Q: How does a nanobody grip a site where aromatic and aliphatic side chains lie on strands, among hydroxyl groups and acidic loop residues? The target is a 3-keto-disaccharide hydrolase domain-containing protein from Ktedonobacter sp.

Target sequence: MNTNFSDFTYQVTMQIARGDFAGITFRGDDANSRYYSYIFAQDGSYILFLYTSGTHPKTLKSGTASQFNTSSGQSNDIGVVARGSSISLYANKQEIATVTDSTFSSGQIGTIVYNTGNAVEAVYSNLKVWTF

Starting nanobody: EVQLVESGGGLVQAGGSLRLSCVASGITDDLVFMAWYRQPPGNERDWVATIFGERKSYADSVKGRFTVSRDNAKNTLYLQMNSLEPEDTATYYCWDHNYNIWGQGTLVTVSS

Backbone model:
Amino acid sequence: MNTNFSDFTYQVTMQIARGDFAGITFRGDDANSRYYSYIFAQDGSYILFLYTSGTHPKTLKSGTASQFNTSSGQSNDIGVVARGSSISLYANKQEIATVTDSTFSSGQIGTIVYNTGNAVEAVYSNLKVWTF
Amino acid sequence: EVQLVESGGGLVQAGGSLRLSCVASGITDDLVFMAWYRQPPGNERDWVATIFGERKSYADSVKGRFTVSRDNAKNTLYLQMNSLEPEDTATYYCWDHNYNIWGQGTLVTVSS
Repeated sequence: MNTNFSDFTYQVTMQIARGDFAGITFRGDDANSRYYSYIFAQDGSYILFLYTSGTHPKTLKSGTASQFNTSSGQSNDIGVVARGSSISLYANKQEIATVTDSTFSSGQIGTIVYNTGNAVEAVYSNLKVWTF
Repeated sequence: EVQLVESGGGLVQAGGSLRLSCVASGITDDLVFMAWYRQPPGNERDWVATIFGERKSYADSVKGRFTVSRDNAKNTLYLQMNSLEPEDTATYYCWDHNYNIWGQGTLVTVSS
């Protein structure tokens, strides 16, 4: 199975069933803690982080996606279109932001959760990746 | 070097208010994912409140009484504590996700 993607669309249906935050990772190397992570809270708040080896993560973008369905337990489609250094963020098939970052050009895709006060349960389904 | 320094703790009567500050220094980017925790005497550290981007969330025991906020121009995280109860007595710590660092804490004592 191909686990290394450079230019792609990555979409998944995500439900934060319980807890704080969940999202996806892309162009990653989990063994070395190098990846982008795109994470949400249920109210549509989101952050895009850049993790590089041996350093703290950098915040590339944050905001609130009005396109996100904010009802408790609601599923949302989240996605990323990565093309060269252009990274476009999506919620429910609508673009919410685009950033430019050239730190990583390829790598693995994945899922991720964070918590600060509550144990997190996130459910992922309908994972799709297609390349250009 | 990145440091977090809490302040604003002290002795207060039940029903009173305090505002805690957590000043971040040595940073080069906005800190948008931070939290407050507290450690009551002789107990484990408990979560109090989180800022995640524009989202604010709270432990059930403090909802409606505490408000977390951030002033990005001052790199300062605040915790406004109203209607304080003796059970709120603890050392309060701030935490930052990006650097995974803690402050040294500020003591809050709420007397009956």

A: It has to cover greasy surface while leaving polar groups with partners. All structures and binding effects here are computed predictions, not experimental findings. Numbering is sequential along each chain, and each design mutates the baseline, the best nanobody so far.

Q: What do Asp30Thr, Gly53Pro and Glu54Asp do together?

A: Asp30 and Gly53 graze target Thr59 and Ile47 respectively, while Glu54 hydrogen-bonds to target Thr64. Predicted affinity decreases sharply. No reliable pose emerges; proline may strain CDR2, but its effect is not isolated.

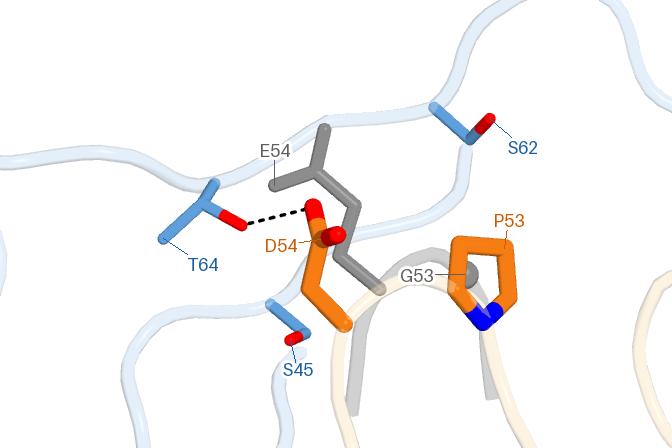
Glu54Asp and Gly53Pro near target Ser45, Ser62 and Thr64, with old side chains gray, new ones orange and target residues blue. Each close-up shows one of several predicted models, with close polar atoms joined by dashes; the text follows the consensus of the predictions, so the two can differ.

Q: And Phe52Leu, Glu54Asp and Asn98Leu?

A: Phe52 nestles among target Phe21, Ile39 and Ile47; Glu54 and Asn98 hydrogen-bond to target Thr64 and Thr59. This design is a poorer predicted binder. Its placement is too uncertain to show why.

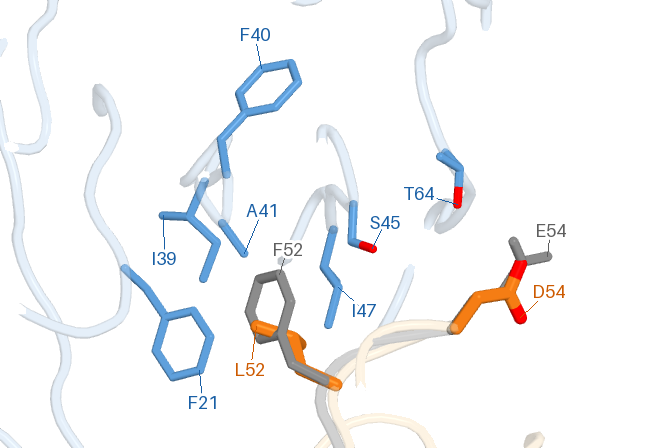
Phe52Leu and Glu54Asp overlaid on the baseline pose, near target Phe21, Ile47 and Thr64.

Q: What about His97Tyr in CDR3?

A: His97 lies against target Phe49 and Tyr114 and hydrogen-bonds to Tyr51. The mutation is expected to hurt. Tyrosine keeps those interactions and adds packing against target Tyr51 and Pro57, so the contacts leave the loss unexplained.

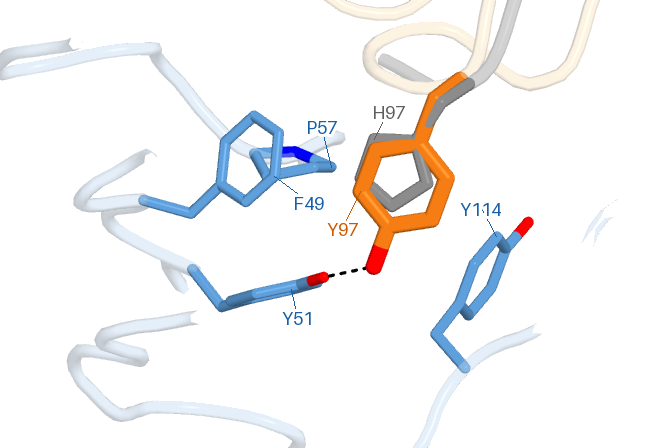
His97Tyr among target Phe49, Tyr51, Pro57 and Tyr114.

Q: How does Asp30Pro fare?

A: Asp30, in CDR1, only brushes target Thr59. The design is predicted to bind more weakly. Proline makes the same glancing contact, so the cost may lie in loop shape or lost charge.

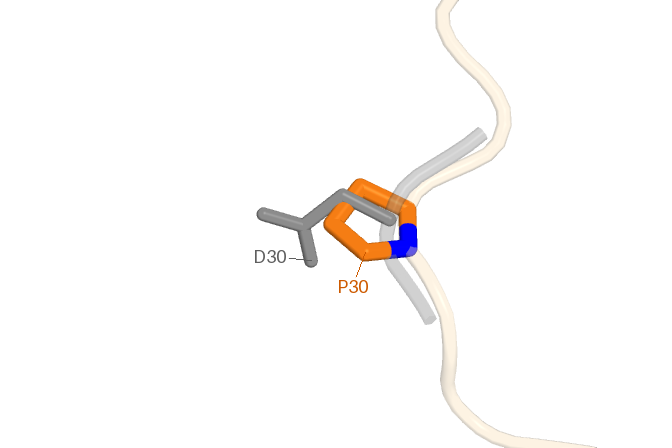
Asp30Pro, with no target residue near enough to draw.

Q: What of Phe52Ile, Arg55Ser and Asn98His?

A: Phe52 covers the hydrophobic strand patch, Arg55 forms a salt bridge with target Asp43, and Asn98 meets target Pro57 and Thr59. This is a much poorer predicted binder. There is no dependable pose, and the three effects cannot be separated.

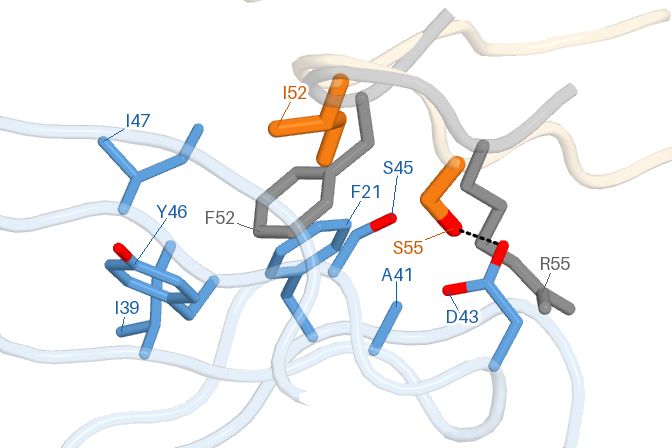
Phe52Ile and Arg55Ser near target Phe21, Asp43 and Ile47.

Q: And Arg55Ser, Ser57Thr and His97Phe?

A: Arg55 pairs with target Asp43, Ser57 has no lasting contact, and His97 bonds to target Tyr51. Predicted affinity increases greatly, making this the baseline. Ser55 hydrogen-bonds to target Asp43 and, through its own backbone, Ser45, while Thr57 remains free. Phe97 lies against target Phe49, Pro57 and Tyr114 without the Tyr51 bond. A nonpolar ring may suit those neighbours, though the credit belongs to the trio.

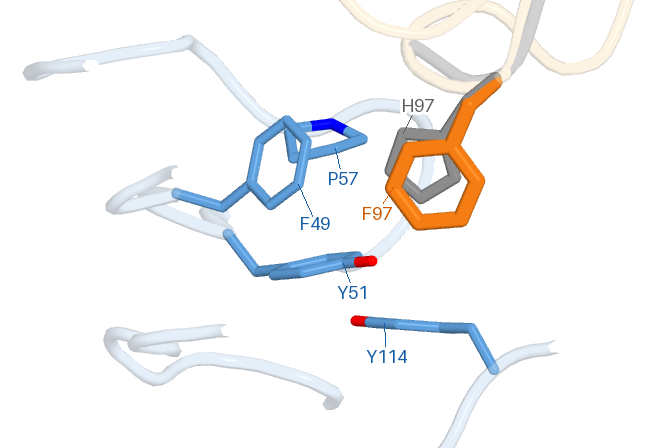
His97Phe among target Phe49, Tyr51, Pro57 and Tyr114.

Q: What does Glu54Lys do?

A: Glu54 hydrogen-bonds to target Thr64. Reversing its charge is predicted to be tolerated, with no clear gain, so the baseline stays. Lysine only skims target Ser45 and Thr64, suggesting that the bond contributes little.

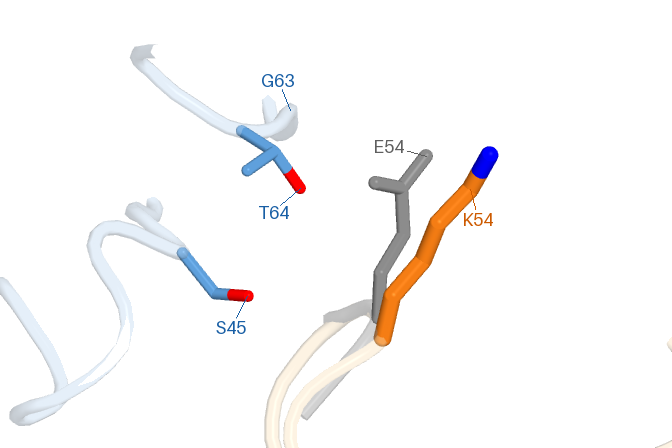
Glu54Lys near target Ser45, Gly63 and Thr64.

Q: And Trp95Ile?

A: Trp95, in CDR3, rests on target Thr116. The mutation is predicted to be highly damaging. Isoleucine makes no steady contact, and binder Trp47's packing and Thr50's hydrogen bond with Thr116 also disappear. The large ring probably supports that whole cluster.

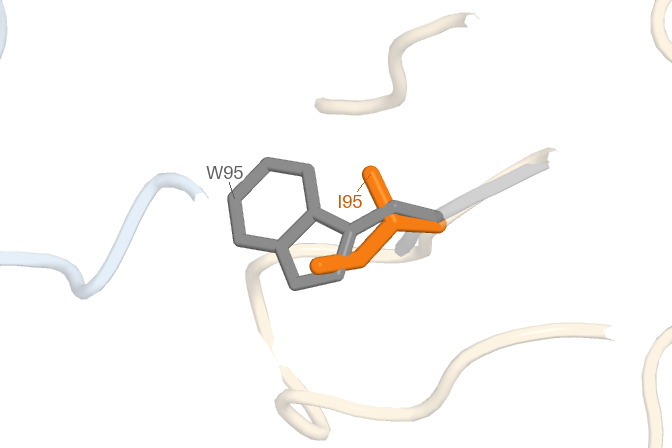
Trp95Ile, with the old binder overlaid on the new pose and no target residue near enough to draw.

Q: What happens with Asn98Trp?

A: Asn98 hydrogen-bonds to target Thr59 and the backbone of Pro57. The design is predicted to bind much more weakly. Tryptophan reaches target Phe49, Tyr51, His56, Pro57 and Tyr114, but the bonds vanish and binder Phe33 leaves Phe49. Added bulk apparently cannot replace a well-placed amide.

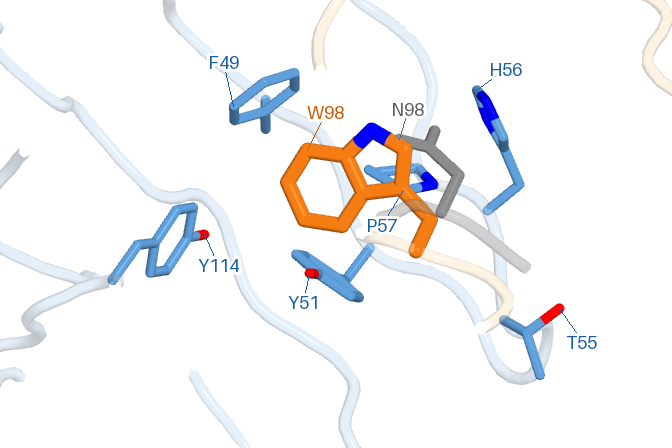
Asn98Trp near target Phe49, Tyr51 and Pro57, with the old binder overlaid on the new pose.

Q: How about Phe52Tyr, Asn98Arg and Tyr99Trp?

A: Phe52 occupies the strand patch, Asn98 makes its hydrogen bonds, and Tyr99 leans on target His56. Together the mutations are expected to hurt badly. Tyr52 bonds to target Ile39's backbone but packs less widely, Arg98 trades the amide's bonds for a backbone bond to target His56, and Trp99 stays on His56. Either the reduced packing or the lost bonds could be responsible.

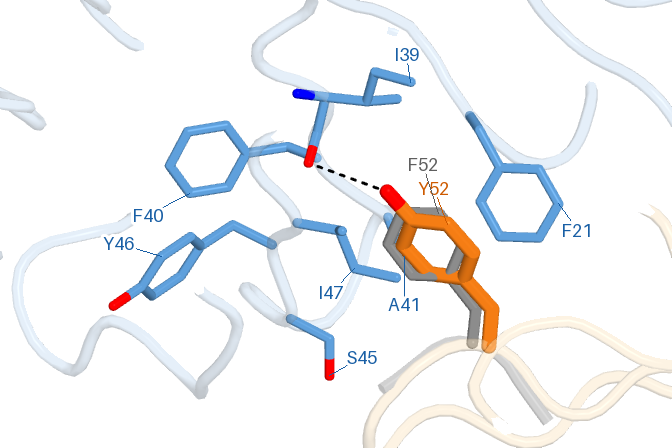
Phe52Tyr among target Phe21, Ile39, Ala41 and Ile47.

Q: And Asp29Glu, Phe52Leu and Tyr99His?

A: Asp29 grazes target Lys58, Phe52 sits on the strands, and Tyr99 meets target His56. Predicted affinity decreases steeply. Without a trustworthy pose, the cause remains open.

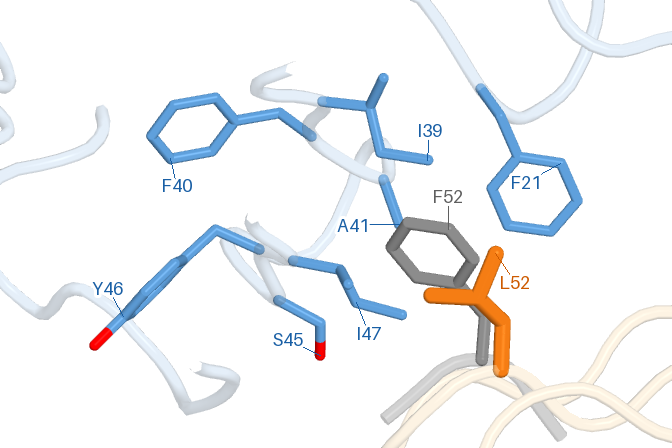
Phe52Leu near target Phe21, Ile39 and Ile47.

Q: What does Glu54Ser do?

A: Glu54 still bonds to target Thr64. Predicted affinity is essentially unchanged, and the baseline stands. Serine bonds to target Ser45 and Thr64, while binder Ser55 loses its bond to Asp43, perhaps an even exchange.

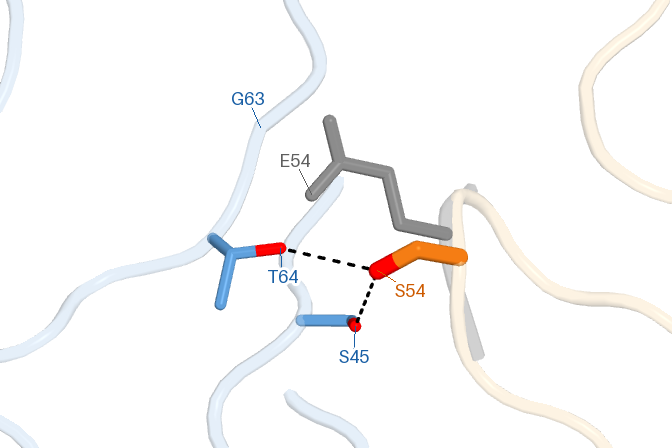
Glu54Ser near target Ser45, Gly63 and Thr64.

Q: And Val32Leu in CDR1?

A: Val32 touches target Ile47 and Thr59. This design is a better predicted binder and becomes the baseline. Leucine keeps only Thr59, but binder Phe33, Trp47 and Thr57 gain contacts with target Tyr114, Asn118 and Asp20. Those also appear with the neutral Glu54Lys, so they do not readily explain the gain.

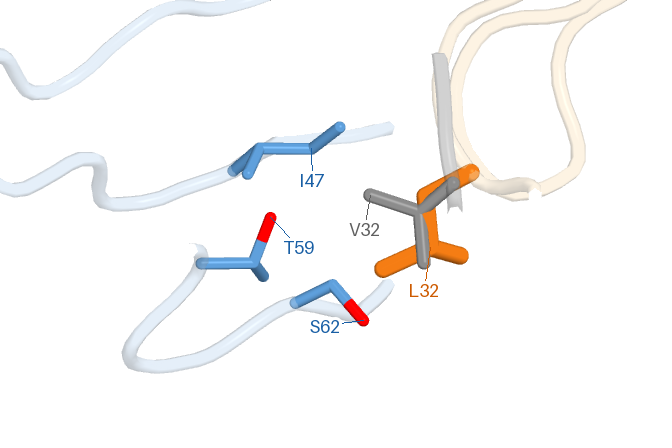
Val32Leu near target Ile47, Thr59 and Ser62.

Q: What about Gly53Val in CDR2?

A: Gly53 scarcely reaches target Ile47. The mutation is predicted to be advantageous and joins the baseline. Valine fits against target Ser45, Ile47 and Gly63, plausibly filling space that glycine leaves empty. Binder Thr57 also gains a hydrogen bond to target Asp20, although Leu32 loses its packing and Ser55 its backbone bond.

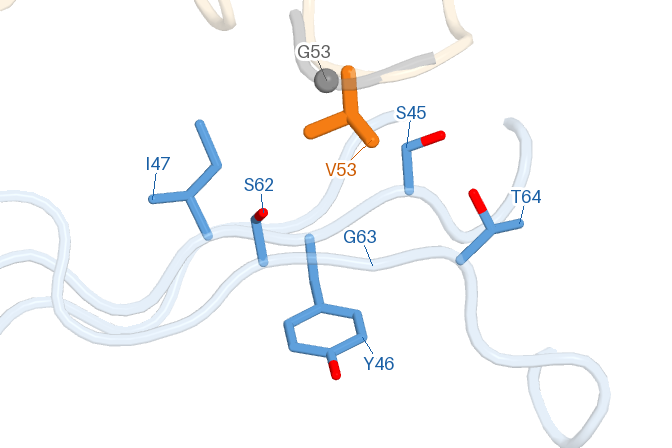
Gly53Val beside target Ser45, Ile47 and Gly63.

Q: What if Ser55Arg, Thr57Ser and Phe97His restore those starting residues?

A: Ser55 now just brushes the target, Thr57 bonds to and rests on target Asp20, and Phe97 meets target Phe49, Pro57 and Tyr114. The reversal is predicted to bind more weakly. Arg55 forms a salt bridge with Asp20, Ser57 keeps the bond but loses the packing, and His97 regains target Tyr51. The added polar interactions may not repay the cost of shedding water.

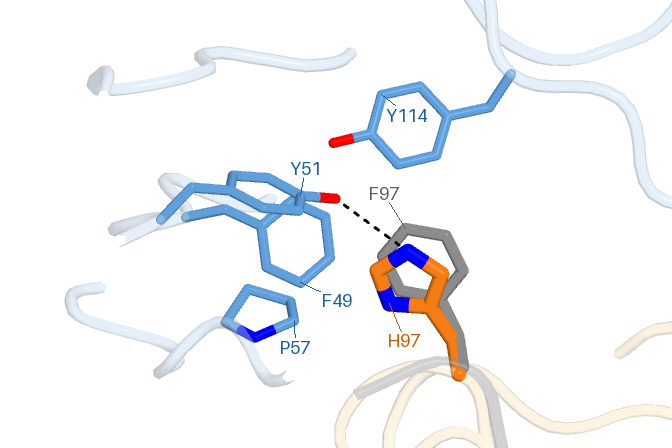
Phe97His among target Phe49, Tyr51, Pro57 and Tyr114.

Q: How does Tyr99Leu fare?

A: In this baseline, Tyr99 only skims target His56. The result is a far poorer predicted binder. Leucine does settle against His56, but binder Phe33's packing and Thr50's hydrogen bond with target Thr116 are lost, suggesting an indirect shift in the interface.

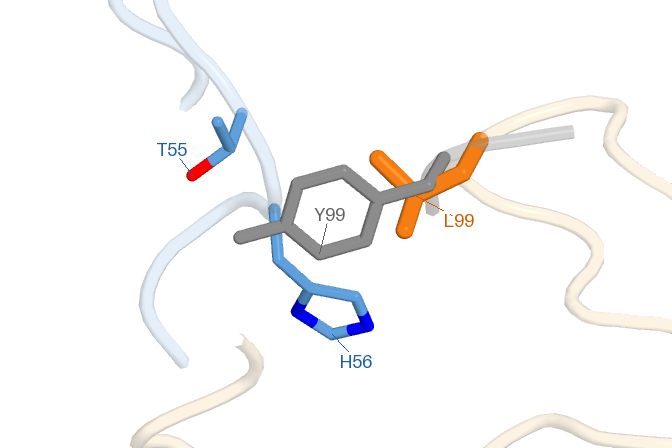
Tyr99Leu near target Thr55 and His56, with the old binder overlaid on the new pose.

Q: And Thr57Gly?

A: Thr57 touches and hydrogen-bonds to target Asp20. Removing its side chain is expected to hurt. Glycine holds no steady contact and may also loosen CDR2.

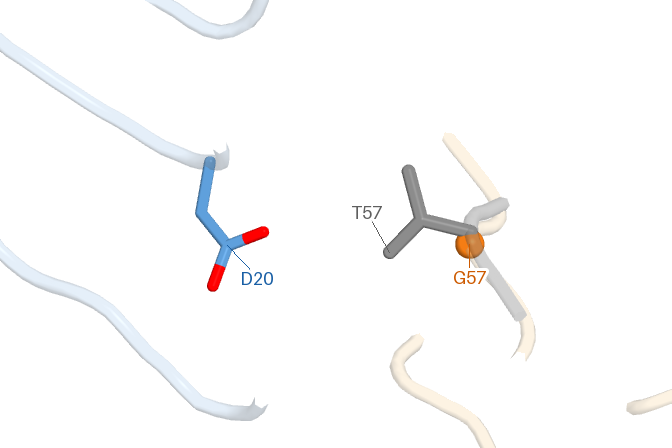
Thr57Gly beside target Asp20.

Q: Which design is best overall?

A: The one carrying Val32Leu, Gly53Val, Arg55Ser, Ser57Thr and His97Phe. It is predicted to bind much more tightly than the starting nanobody, with a confidently modelled interface.

Final sequence: EVQLVESGGGLVQAGGSLRLSCVASGITDDLLFMAWYRQPPGNERDWVATIFVESKTYADSVKGRFTVSRDNAKNTLYLQMNSLEPEDTATYYCWDFNYNIWGQGTLVTVSS

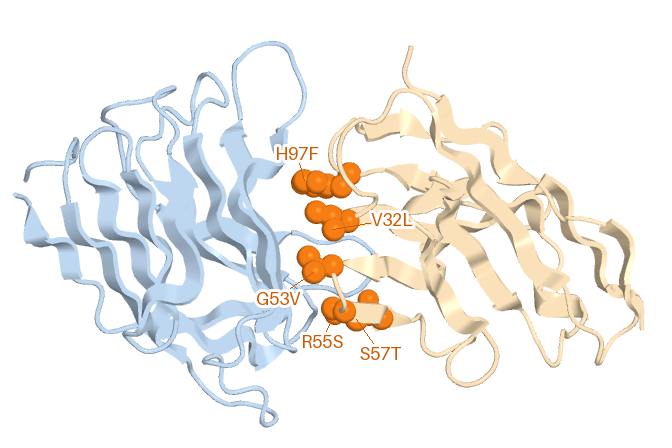
The final complex, with the target pale blue, the binder pale orange and the mutated side chains as orange spheres.

Q: What does this target want from a binder?

A: The predictions favor nonpolar cover for the strands: binder Phe52 over target Phe21, Ile39 and Ile47, Val53 alongside, and Phe33 and Phe97 against target Phe49 and Tyr114. They also prefer leucine to valine at binder position 32. Around target Thr116, they favor an intact cluster of binder Tyr37, Trp47, Thr50 and Trp95. Compact polar side chains supply further hydrogen bonds, Thr57 to target Asp20 and Asn98 to target Pro57 and Thr59, while position 54 accepts glutamate, lysine or serine.

The mutations to avoid, on these predictions, are Trp95Ile, Asn98Trp and Tyr99Leu above all, then Asp30Pro, Thr57Gly and His97Tyr. Keeping Phe52 also looks prudent, although its support, like that for Ser55 and Phe97, comes only from designs with several mutations.